The nanobody in this study covered a mixed surface on its target, an ABM domain-containing protein: helices carrying both charged and nonpolar side chains, beside hydrophobic residues from strands and loops. All structures and outcomes here were computed rather than measured, with each effect resting on how a structure prediction model rated the interface.

Target sequence: MKTRRLPPRGKKGSGLVVMKGERMITEIVEFKVKPGTADDFMKGVKASEELFKNAPGFIGLELHHQIEDPRVFVLLIQWETLAHHMEIFRNSPAFAAWRGNVGEYFAEPPRLQHSETKLRY

Starting nanobody: QLQLQESGPGLVKPSETLSLTCTVSGGSINSNNYLWGWIRQPPGKGLEWIGHIYNGEYAFYEPSLENRVTISVDTSKNQFSLKLSSVTAADTAVYYCAREDLFYKLDHRGQGTLVTVSS

The predicted pose of the binder on its target:
């Protein structure tokens, strides 16, 4: 079993001093919803607001509705670290409640990726 | 088509380690869209979730088993495994390996293998 730890404050990573944990990451989740359920899915996401706001390491959330296919949504969630998402949030009662708010609307399994910002113009 | 097959000893002595392997065929275990897990069914009881692993790195376990269980992945063999230490008769069960989606819904399960803990 791998044990993951947050890096110490002040450790070098990219040559800049990091005052909080490691680099912020973006959780990227694509949902395709069942026909006729887009509004219910969006209500489920809204109902989950406090679940995310109270989660350790949560920074912000955006829900994007795909223009090309109106059954598709992309959720972008910023976390202080990957471990805050993958170790803490996903293993918490808040995740179970989140699943209960939205899970019935998925037409297919969601797709998950994580990214770091490397450039900003 | 995806298939999961359990393998390992069917008889384990008390206090020893139960060790099972799941061989995945018809799909890759190296995926960021699925979790790979183990469940069991003791005689006369319902299914019990043991734990799962994501991306070979993030393992989560049933709290009552957490101190005795390890799930690991061997991507070169397209396999994942279960080790359950310090077994007792209470660990006698049919063990299944499974694939879970990102919201923990099981979408594929193996045939199951009986493991008996007996002195």
């Amino acid at each position: 079993m791998k044990t993951r730890r947050l890096p110490p404050r002040g450790k070098k990573g990219s040559g800049l001093v990091v005052m909080k944990g490691e680099r912020m990451i973006t959780e990227i989740v694509e949902f395709k919803v069942k026909p006729g359920t887009a509004d219910d899915f969006m209500k489920g996401v809204k109902a989950s607001e406090e679940l995310f706001k109270n989660a350790p390491g949560f920074i912000g959330l955006e829900l994007h509705h795909q223009i090309e296919d109106p059954r598709v949504f992309v959720l972008l969630i910023q976390w202080e670290t990957l471990a805050h998402h993958m170790e803490i949030f996903r293993n918490s009662p808040a995740f179970a409640a989140w699943r209960g708010n939205v899970g019935e609307y998925f037409a297919e399994p969601p797709r998950l990726q994580h990214s770091e910002t490397k450039l900003r113009y | 088509q995806l298939q999961l097959q359990e393998s390992g000893p069917g008889l384990v002595k008390p206090s020893e380690t139960l060790s099972l392997t799941c061989t995945v065929s018809g799909g890759s275990i190296n995926s960021n869209n699925y979790l790979w897990g183990w469940i069991r069914q003791p005689p006369g009881k319902g299914l019990e979730w043991i734990g799962h692993i994501y991306n070979g790195e993030y393992a989560f376990y049933e709290p009552s088993l957490e101190n005795r269980v390890t799930i690991s992945v061997d991507t070169s063999k397209n396999q994942f495994s279960l080790k359950l230490s310090s077994v007792t008769a209470a660990d006698t069960a049919v063990y299944y390996c499974a694939r879970e989606d990102l919201f923990y819904k099981l979408d594929h399960r193996g045939q199951g293998t009986l493991v008996t803990v007996s002195s």

Residues are numbered sequentially along each chain, without an antibody numbering scheme. Every substitution was in the binder, and each mutant was built on and compared with the running best.

## Mutant 1: N33Y+Y54I+Y58R

In the starting binder, N33 in CDR1 touched target R111 and hydrogen-bonded to the L112 backbone. In CDR2, Y54 met target M86, while Y58 covered target L82, M86 and E87. Replacing all three was predicted to be severely damaging. The model could not place the binder reliably, leaving no contacts to interpret.

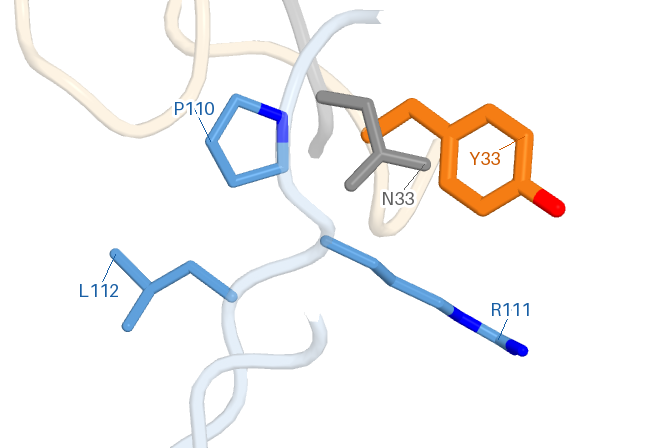
N33Y beside target P110, R111 and L112, with the old side chain in gray, the new one in orange and target residues in blue. Only one of the repeated predictions is pictured each time, with dashes for its possible hydrogen bonds; the discussion ignores those that don't recur across predictions.

## Mutant 2: F103W+K105F

In CDR3, F103 sat among target F31, F95, W98, R99, F106 and P110, whereas K105 had no lasting partner. The pair of substitutions was predicted to be advantageous and became the running best. In a different pose, W103 kept the same neighbors and F105 reached target R90 and F95. Extra aromatic surface probably suited this largely hydrophobic pocket.

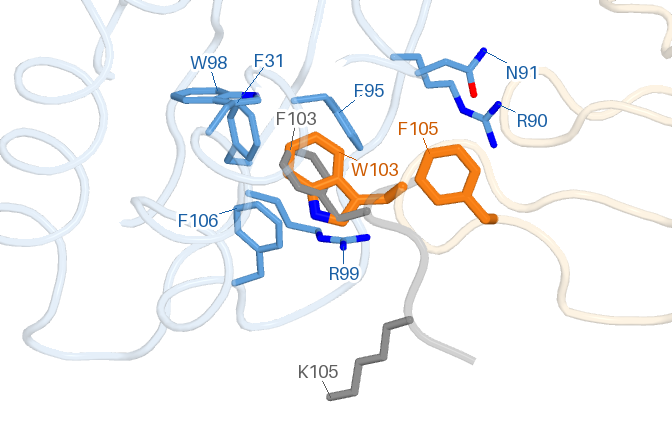
F103W+K105F with target residues including F31, R90, F95 and W98.

## Mutant 3: N33G+A59T+Y104G

Binder N33 bonded to the target's L112 backbone, A59 in CDR2 grazed target M1, and Y104 in CDR3 leaned on target R99. Predictions marked this mutant as highly damaging. The pose shifted, both glycines made only faint contact, and T59 had no stable partner. New contacts elsewhere apparently failed to compensate for the lost hydrogen bond and for binder L35 and H52 leaving target M86 and E87.

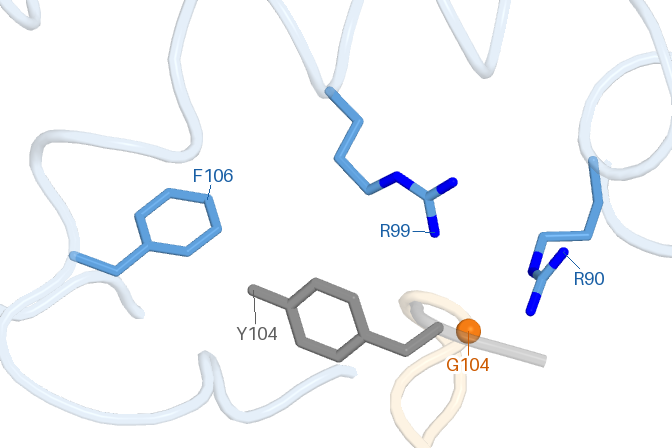
Y104G near target R90, R99 and F106.

## Mutant 4: N32G+F60S+Y104G

N32 in CDR1 brushed target L112 and Q113, F60 in CDR2 lay against target A83 and E87, and Y104 still met target R99. This combination was predicted to be advantageous and was carried forward. The binder took a new pose, with neither glycine in steady contact and S60 touching target R90 and hydrogen-bonding to N91. A small polar residue may suit that helix. Y104G had now appeared in both a loss and a gain, so its own effect was unresolved.

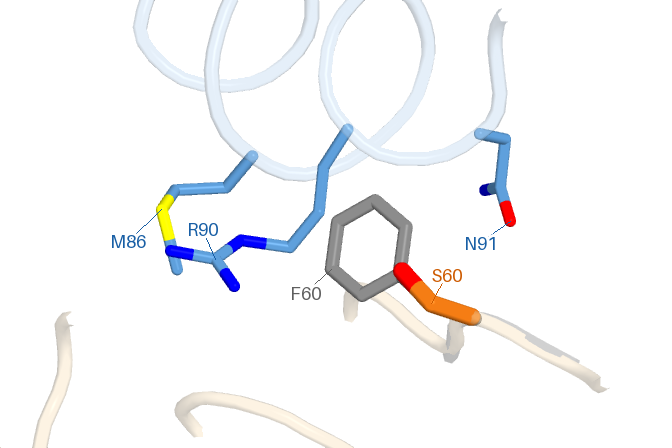
F60S by target M86, R90 and N91, with the old binder overlaid on the new pose.

## Mutant 5: A59T+S60Y+W103F

The binder's A59 backbone and S60 both bonded to target N91, while W103 filled the pocket of target V29, F31, W98, R99, F106 and P110. Changing them was damaging in the prediction. Both hydrogen bonds disappeared, although Y60 still rested on target N91, and F103 fell short of target V29. Either loss could have mattered.

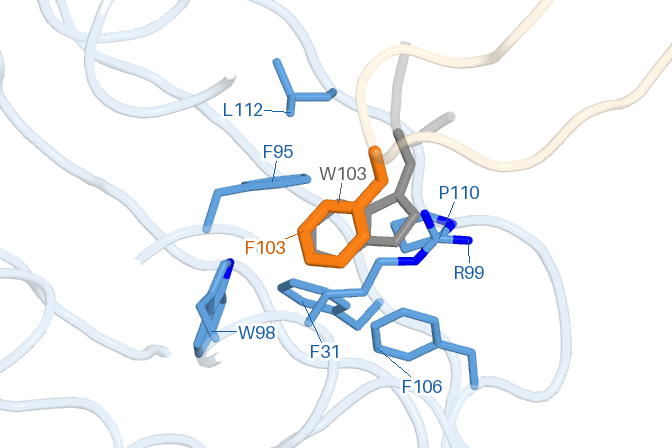
W103F among target residues including F31, W98, R99 and F106.

## Mutant 6: S60N+L102V

Binder S60 engaged target R90 and N91. In CDR3, L102 touched target L112 and bonded through its backbone to target R90. Though chemically modest, the substitutions were predicted to be strongly damaging. V102 kept both contacts, but N60 bonded to the target's E87 backbone and the pose shifted. That movement may explain the cost, since binder A59 lost its bond to target N91 and W103 left target V29.

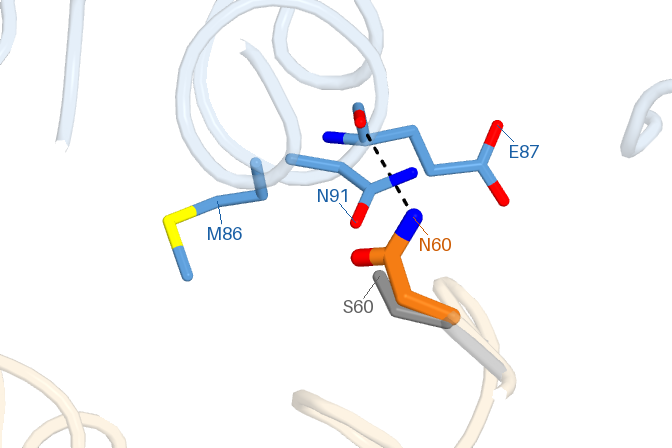
S60N near target M86, E87 and N91, with the old binder superimposed on the new pose.

## Mutant 7: G56S+D101T

G56 in CDR2 had no persistent contact, and D101 in CDR3 only skimmed target P109 and P110. The pair was predicted to be tolerated, with essentially no change, and the running best stayed. Neither new residue engaged the target steadily, which suggests that both positions were peripheral.

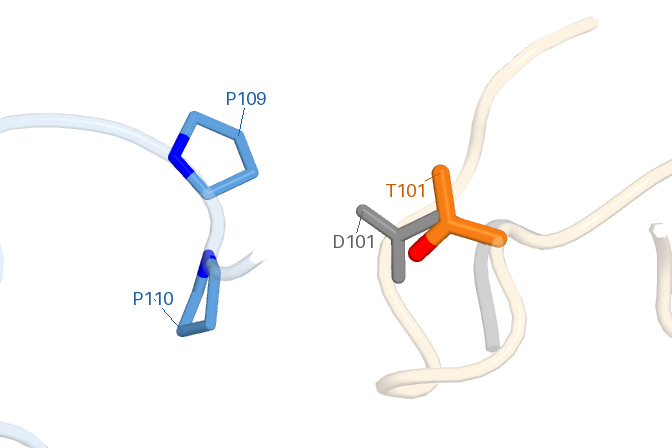
D101T beside target P109 and P110.

## Mutant 8: Y58G+S60D

Binder Y58 spanned target L82, A83, M86 and E87 and hydrogen-bonded to E22, while S60 met target R90 and N91. The predicted effect was severely damaging, and no dependable pose emerged. Removing a broad ring and adding a negative charge not far from target E87 were both plausible causes.

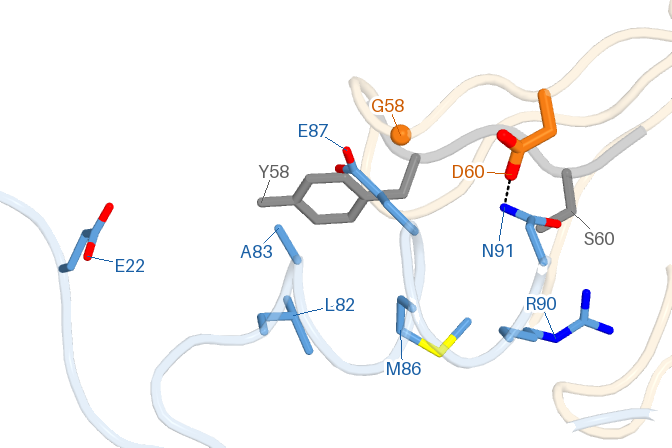
Y58G+S60D with target residues including L82, M86, E87 and N91.

## Mutant 9: L35E+G56S+A59T

L35 in CDR1 lightly touched target M86 and R90, G56 had no regular partner, and the A59 backbone bonded to target N91. Together these substitutions were predicted to be very damaging. E35 formed a salt bridge with target R90 and S56 remained free, but the pose shifted, T59 lacked the backbone bond, and binder Y58 left target M86. The new charge pair apparently could not repay those losses.

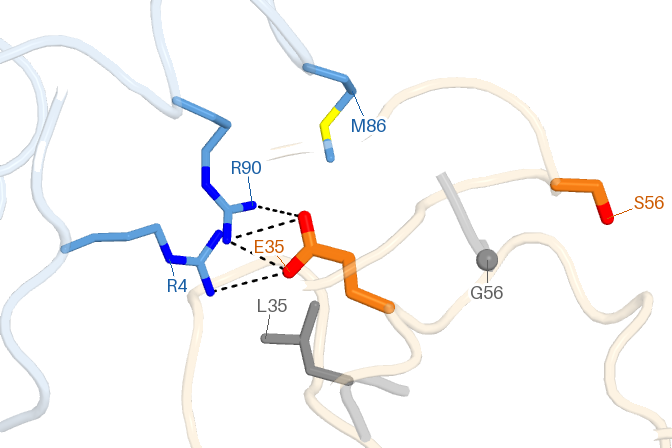
L35E+G56S with target R4, M86 and R90.

## Mutant 10: N30S+Y58F+A59T

N30 in CDR1 made no steady contact. Binder Y58 lay along the target helix and bonded to target E22, and A59 bonded to target N91. Predicted to be advantageous, this mutant became the running best. F58 gave up the hydrogen bond but still covered target L82, A83, M86 and E87, suggesting that the ring mattered more than the hydroxyl. T59 kept the backbone bond and S30 stayed unengaged, so the contacts did not explain the gain.

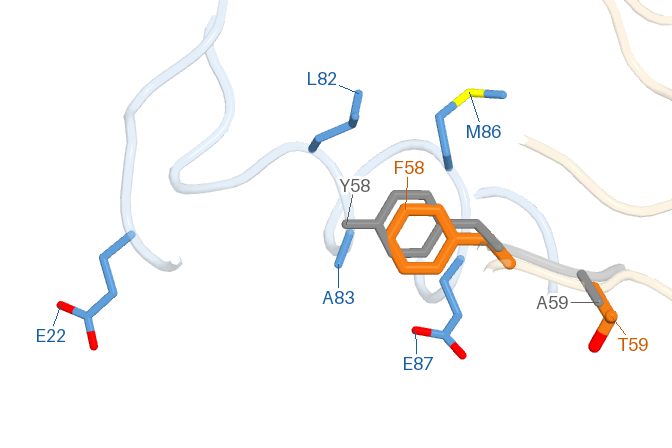
Y58F+A59T with target E22, L82, A83, M86 and E87.

## Mutant 11: H52Q+T59D+F105Y

H52 in CDR2 rested on target R90, T59 bonded to target N91, and F105 by now covered target F106, P109 and P110. The model predicted the replacements to be damaging. Q52 and D59 only grazed their partners, Y105 lost target F106, and binder W103 lost its backbone bond to target R99. Despite some new packing elsewhere, the more polar set seemed to loosen both loops.

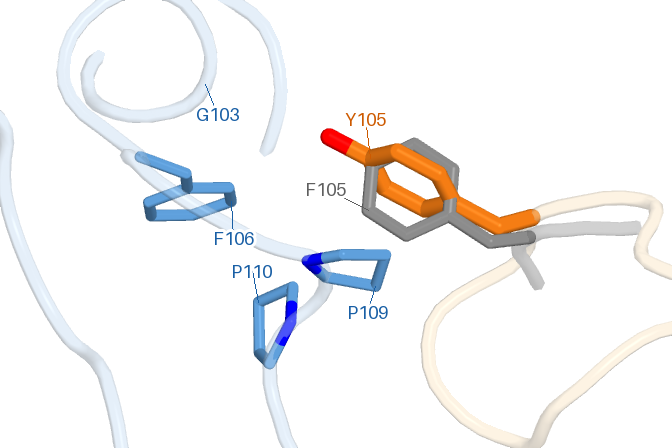
F105Y near target G103, F106, P109 and P110.

## Mutant 12: F58N+T59H+F105L

Binder F58 covered the helix around target M86, T59 held target N91, and F105 lay on the target's proline-containing loop. This trio was predicted to be heavily damaging. In a shifted pose, N58 and the H59 backbone bonded to target E87, but N58 missed target A83 and M86, and L105 reached only target P109. New hydrogen bonds were probably a poor trade for two aromatic faces.

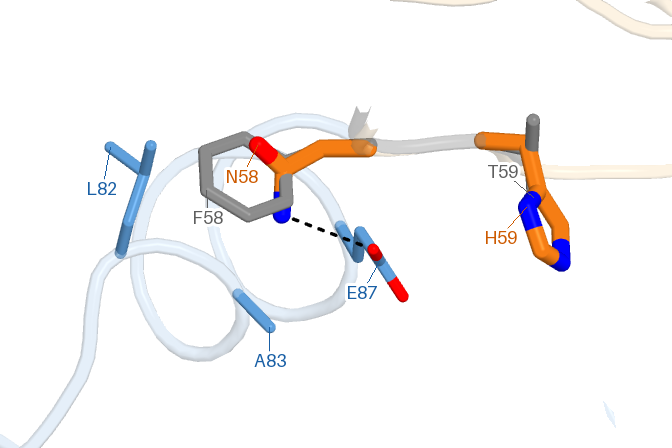
F58N+T59H by target L82, A83 and E87, with the old binder overlaid on the new pose.

## Mutant 13: L35S+Y54F+S60G

Binder L35 brushed target M86 and R90, Y54 touched target L82 and M86, and S60 bonded to target N91. A damaging effect was predicted. Target R90 gained hydrogen bonds from binder S35 and D101 and a salt bridge from binder E100. However, F54 lost target L82, G60 scarcely met target N91, and W103 lost its bond to target R99, which may have outweighed those gains.

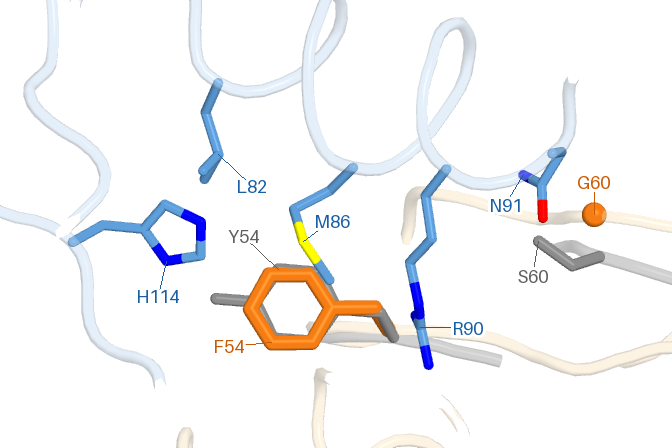
Y54F+S60G with target L82, M86, R90, N91 and H114.

## Mutant 14: F58Y+W103F+F105I

The binder's F58 lay on the target helix, W103 in the pocket, and F105 across target F106, P109 and P110. Exchanging them was predicted to be strongly damaging. Y58 preserved the helix contacts, but F103 lost target W98 and I105 kept only target P109. Reduced hydrophobic coverage by CDR3 was the likeliest cause.

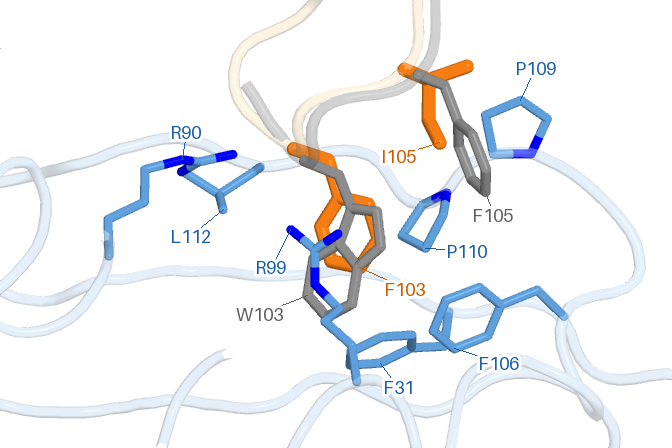
W103F+F105I among target residues including F31, F106, P109 and P110.

## Mutant 15: H52Y+W103E

Binder H52 leaned on target R90, and W103 contacted the target aromatics F31, W98 and F106, among other pocket residues. The pair came out as highly damaging in the prediction. Y52 hardly reached target R90. E103 formed a salt bridge with target R99, but lost the aromatic contacts and approached the like-charged target E27. An acid appeared ill suited to this pocket, even with an arginine available.

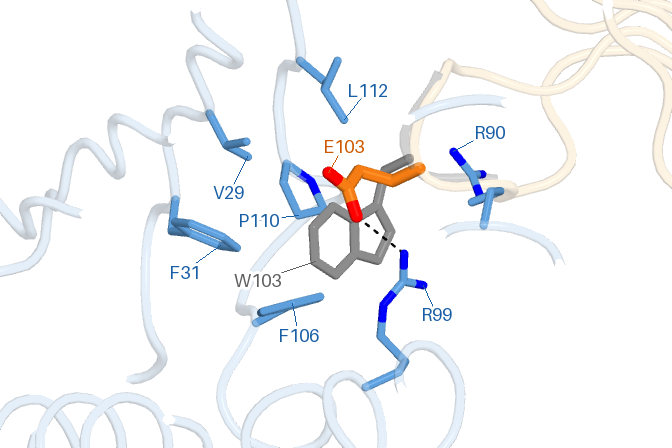
W103E with target residues including V29, F31, R99 and F106.

## Mutant 16: W103L+G104N

Binder W103 reached across the pocket to target V29, while its neighbor G104 just touched target R90. These substitutions were predicted to be severely damaging, and the binder's placement became uncertain. Leucine may have been too small for the pocket, or the loop may have needed glycine's flexibility.

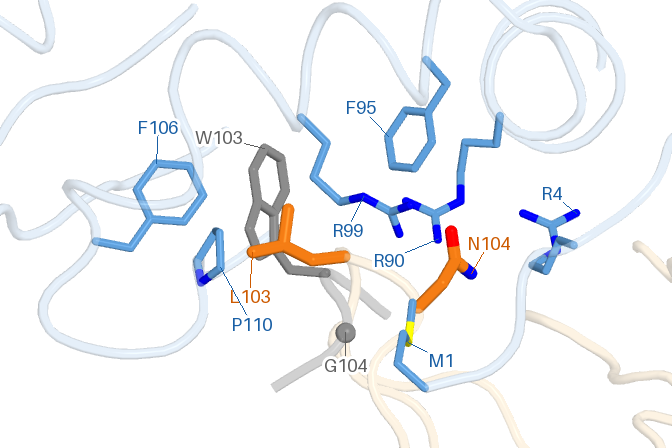
W103L+G104N with target residues including R90, F95, R99 and F106.

## Mutant 17: Y61P+L102D+W103Y

Y61 in CDR2 grazed target N91, binder L102 lay against target L112, and W103 occupied the pocket. The mutant was predicted to be very damaging, with no trustworthy pose. Proline could have strained the backbone, aspartate brought charge to a nonpolar contact, and tyrosine offered a smaller ring, but their effects could not be separated.

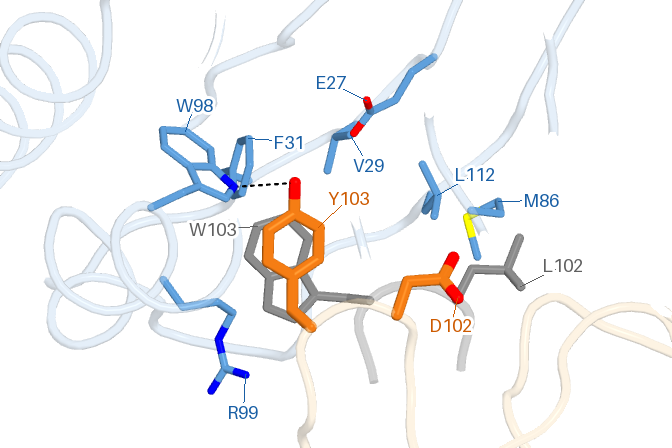
L102D+W103Y with target residues including E27, F31, W98 and L112.

## Mutant 18: Y54F+F58I+F105P

Binder Y54 and F58 shared target L82 and M86, and F105 covered target F106, P109 and P110. Replacing the three was predicted to be strongly damaging. F54 traded target L82 for H114, I58 missed target A83, and P105 only brushed target R99. Binder T59 also lost its bond to target N91, so both sides of the interface probably suffered.

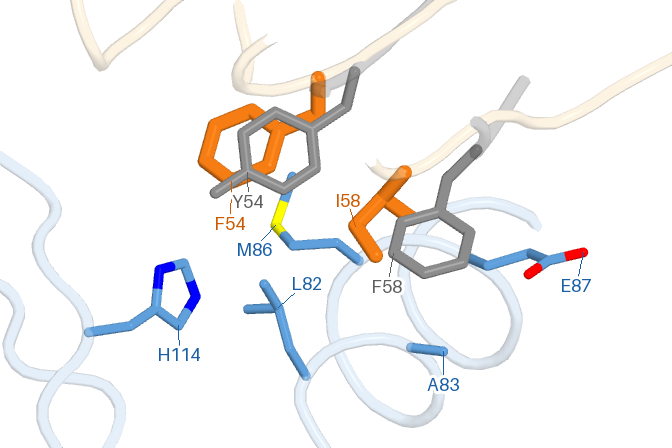
Y54F+F58I with target L82, A83, M86, E87 and H114.

## The final design

Mutant 10 was the overall best, with a predicted interface that was confident and far better than the starting one. It combined F103W+K105F, N32G+F60S+Y104G and N30S+Y58F+A59T.

Final sequence: QLQLQESGPGLVKPSETLSLTCTVSGGSISSGNYLWGWIRQPPGKGLEWIGHIYNGEFTSYEPSLENRVTISVDTSKNQFSLKLSSVTAADTAVYYCAREDLWGFLDHRGQGTLVTVSS

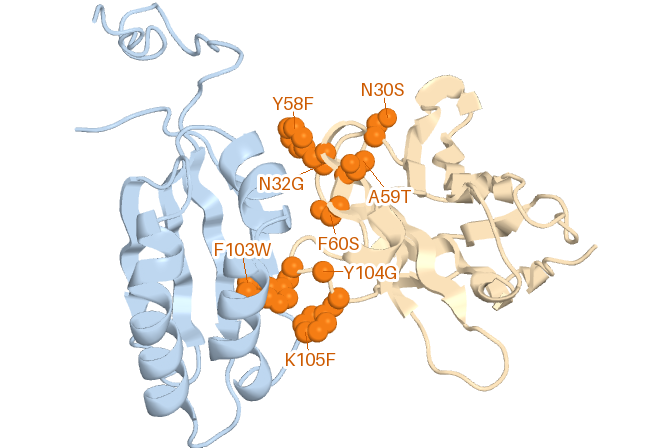
The final complex, with the target in pale blue, the binder in pale orange and side chains that differ from the start as orange spheres.

## What this target wants

The predictions favored aromatic anchors in two binder loops. In CDR3, that meant tryptophan at 103 for the pocket around target F31 and W98, phenylalanine at 105 for target F106, P109 and P110, and leucine at 102 for target L112. In CDR2, Y54 and F58 covered target L82 and M86, H52 rested on target R90, and the small S60 joined the T59 backbone in hydrogen-bonding to target N91.

Because substitutions always came in groups, each single-position preference remained an inference. Still, the predictions argued against smaller or charged residues at binder 102 and 103, nonaromatic ones at 58 and 105, and replacing serine at 60. They favored preserving broad aromatic packing and the bonds to target N91 over adding salt bridges at their expense.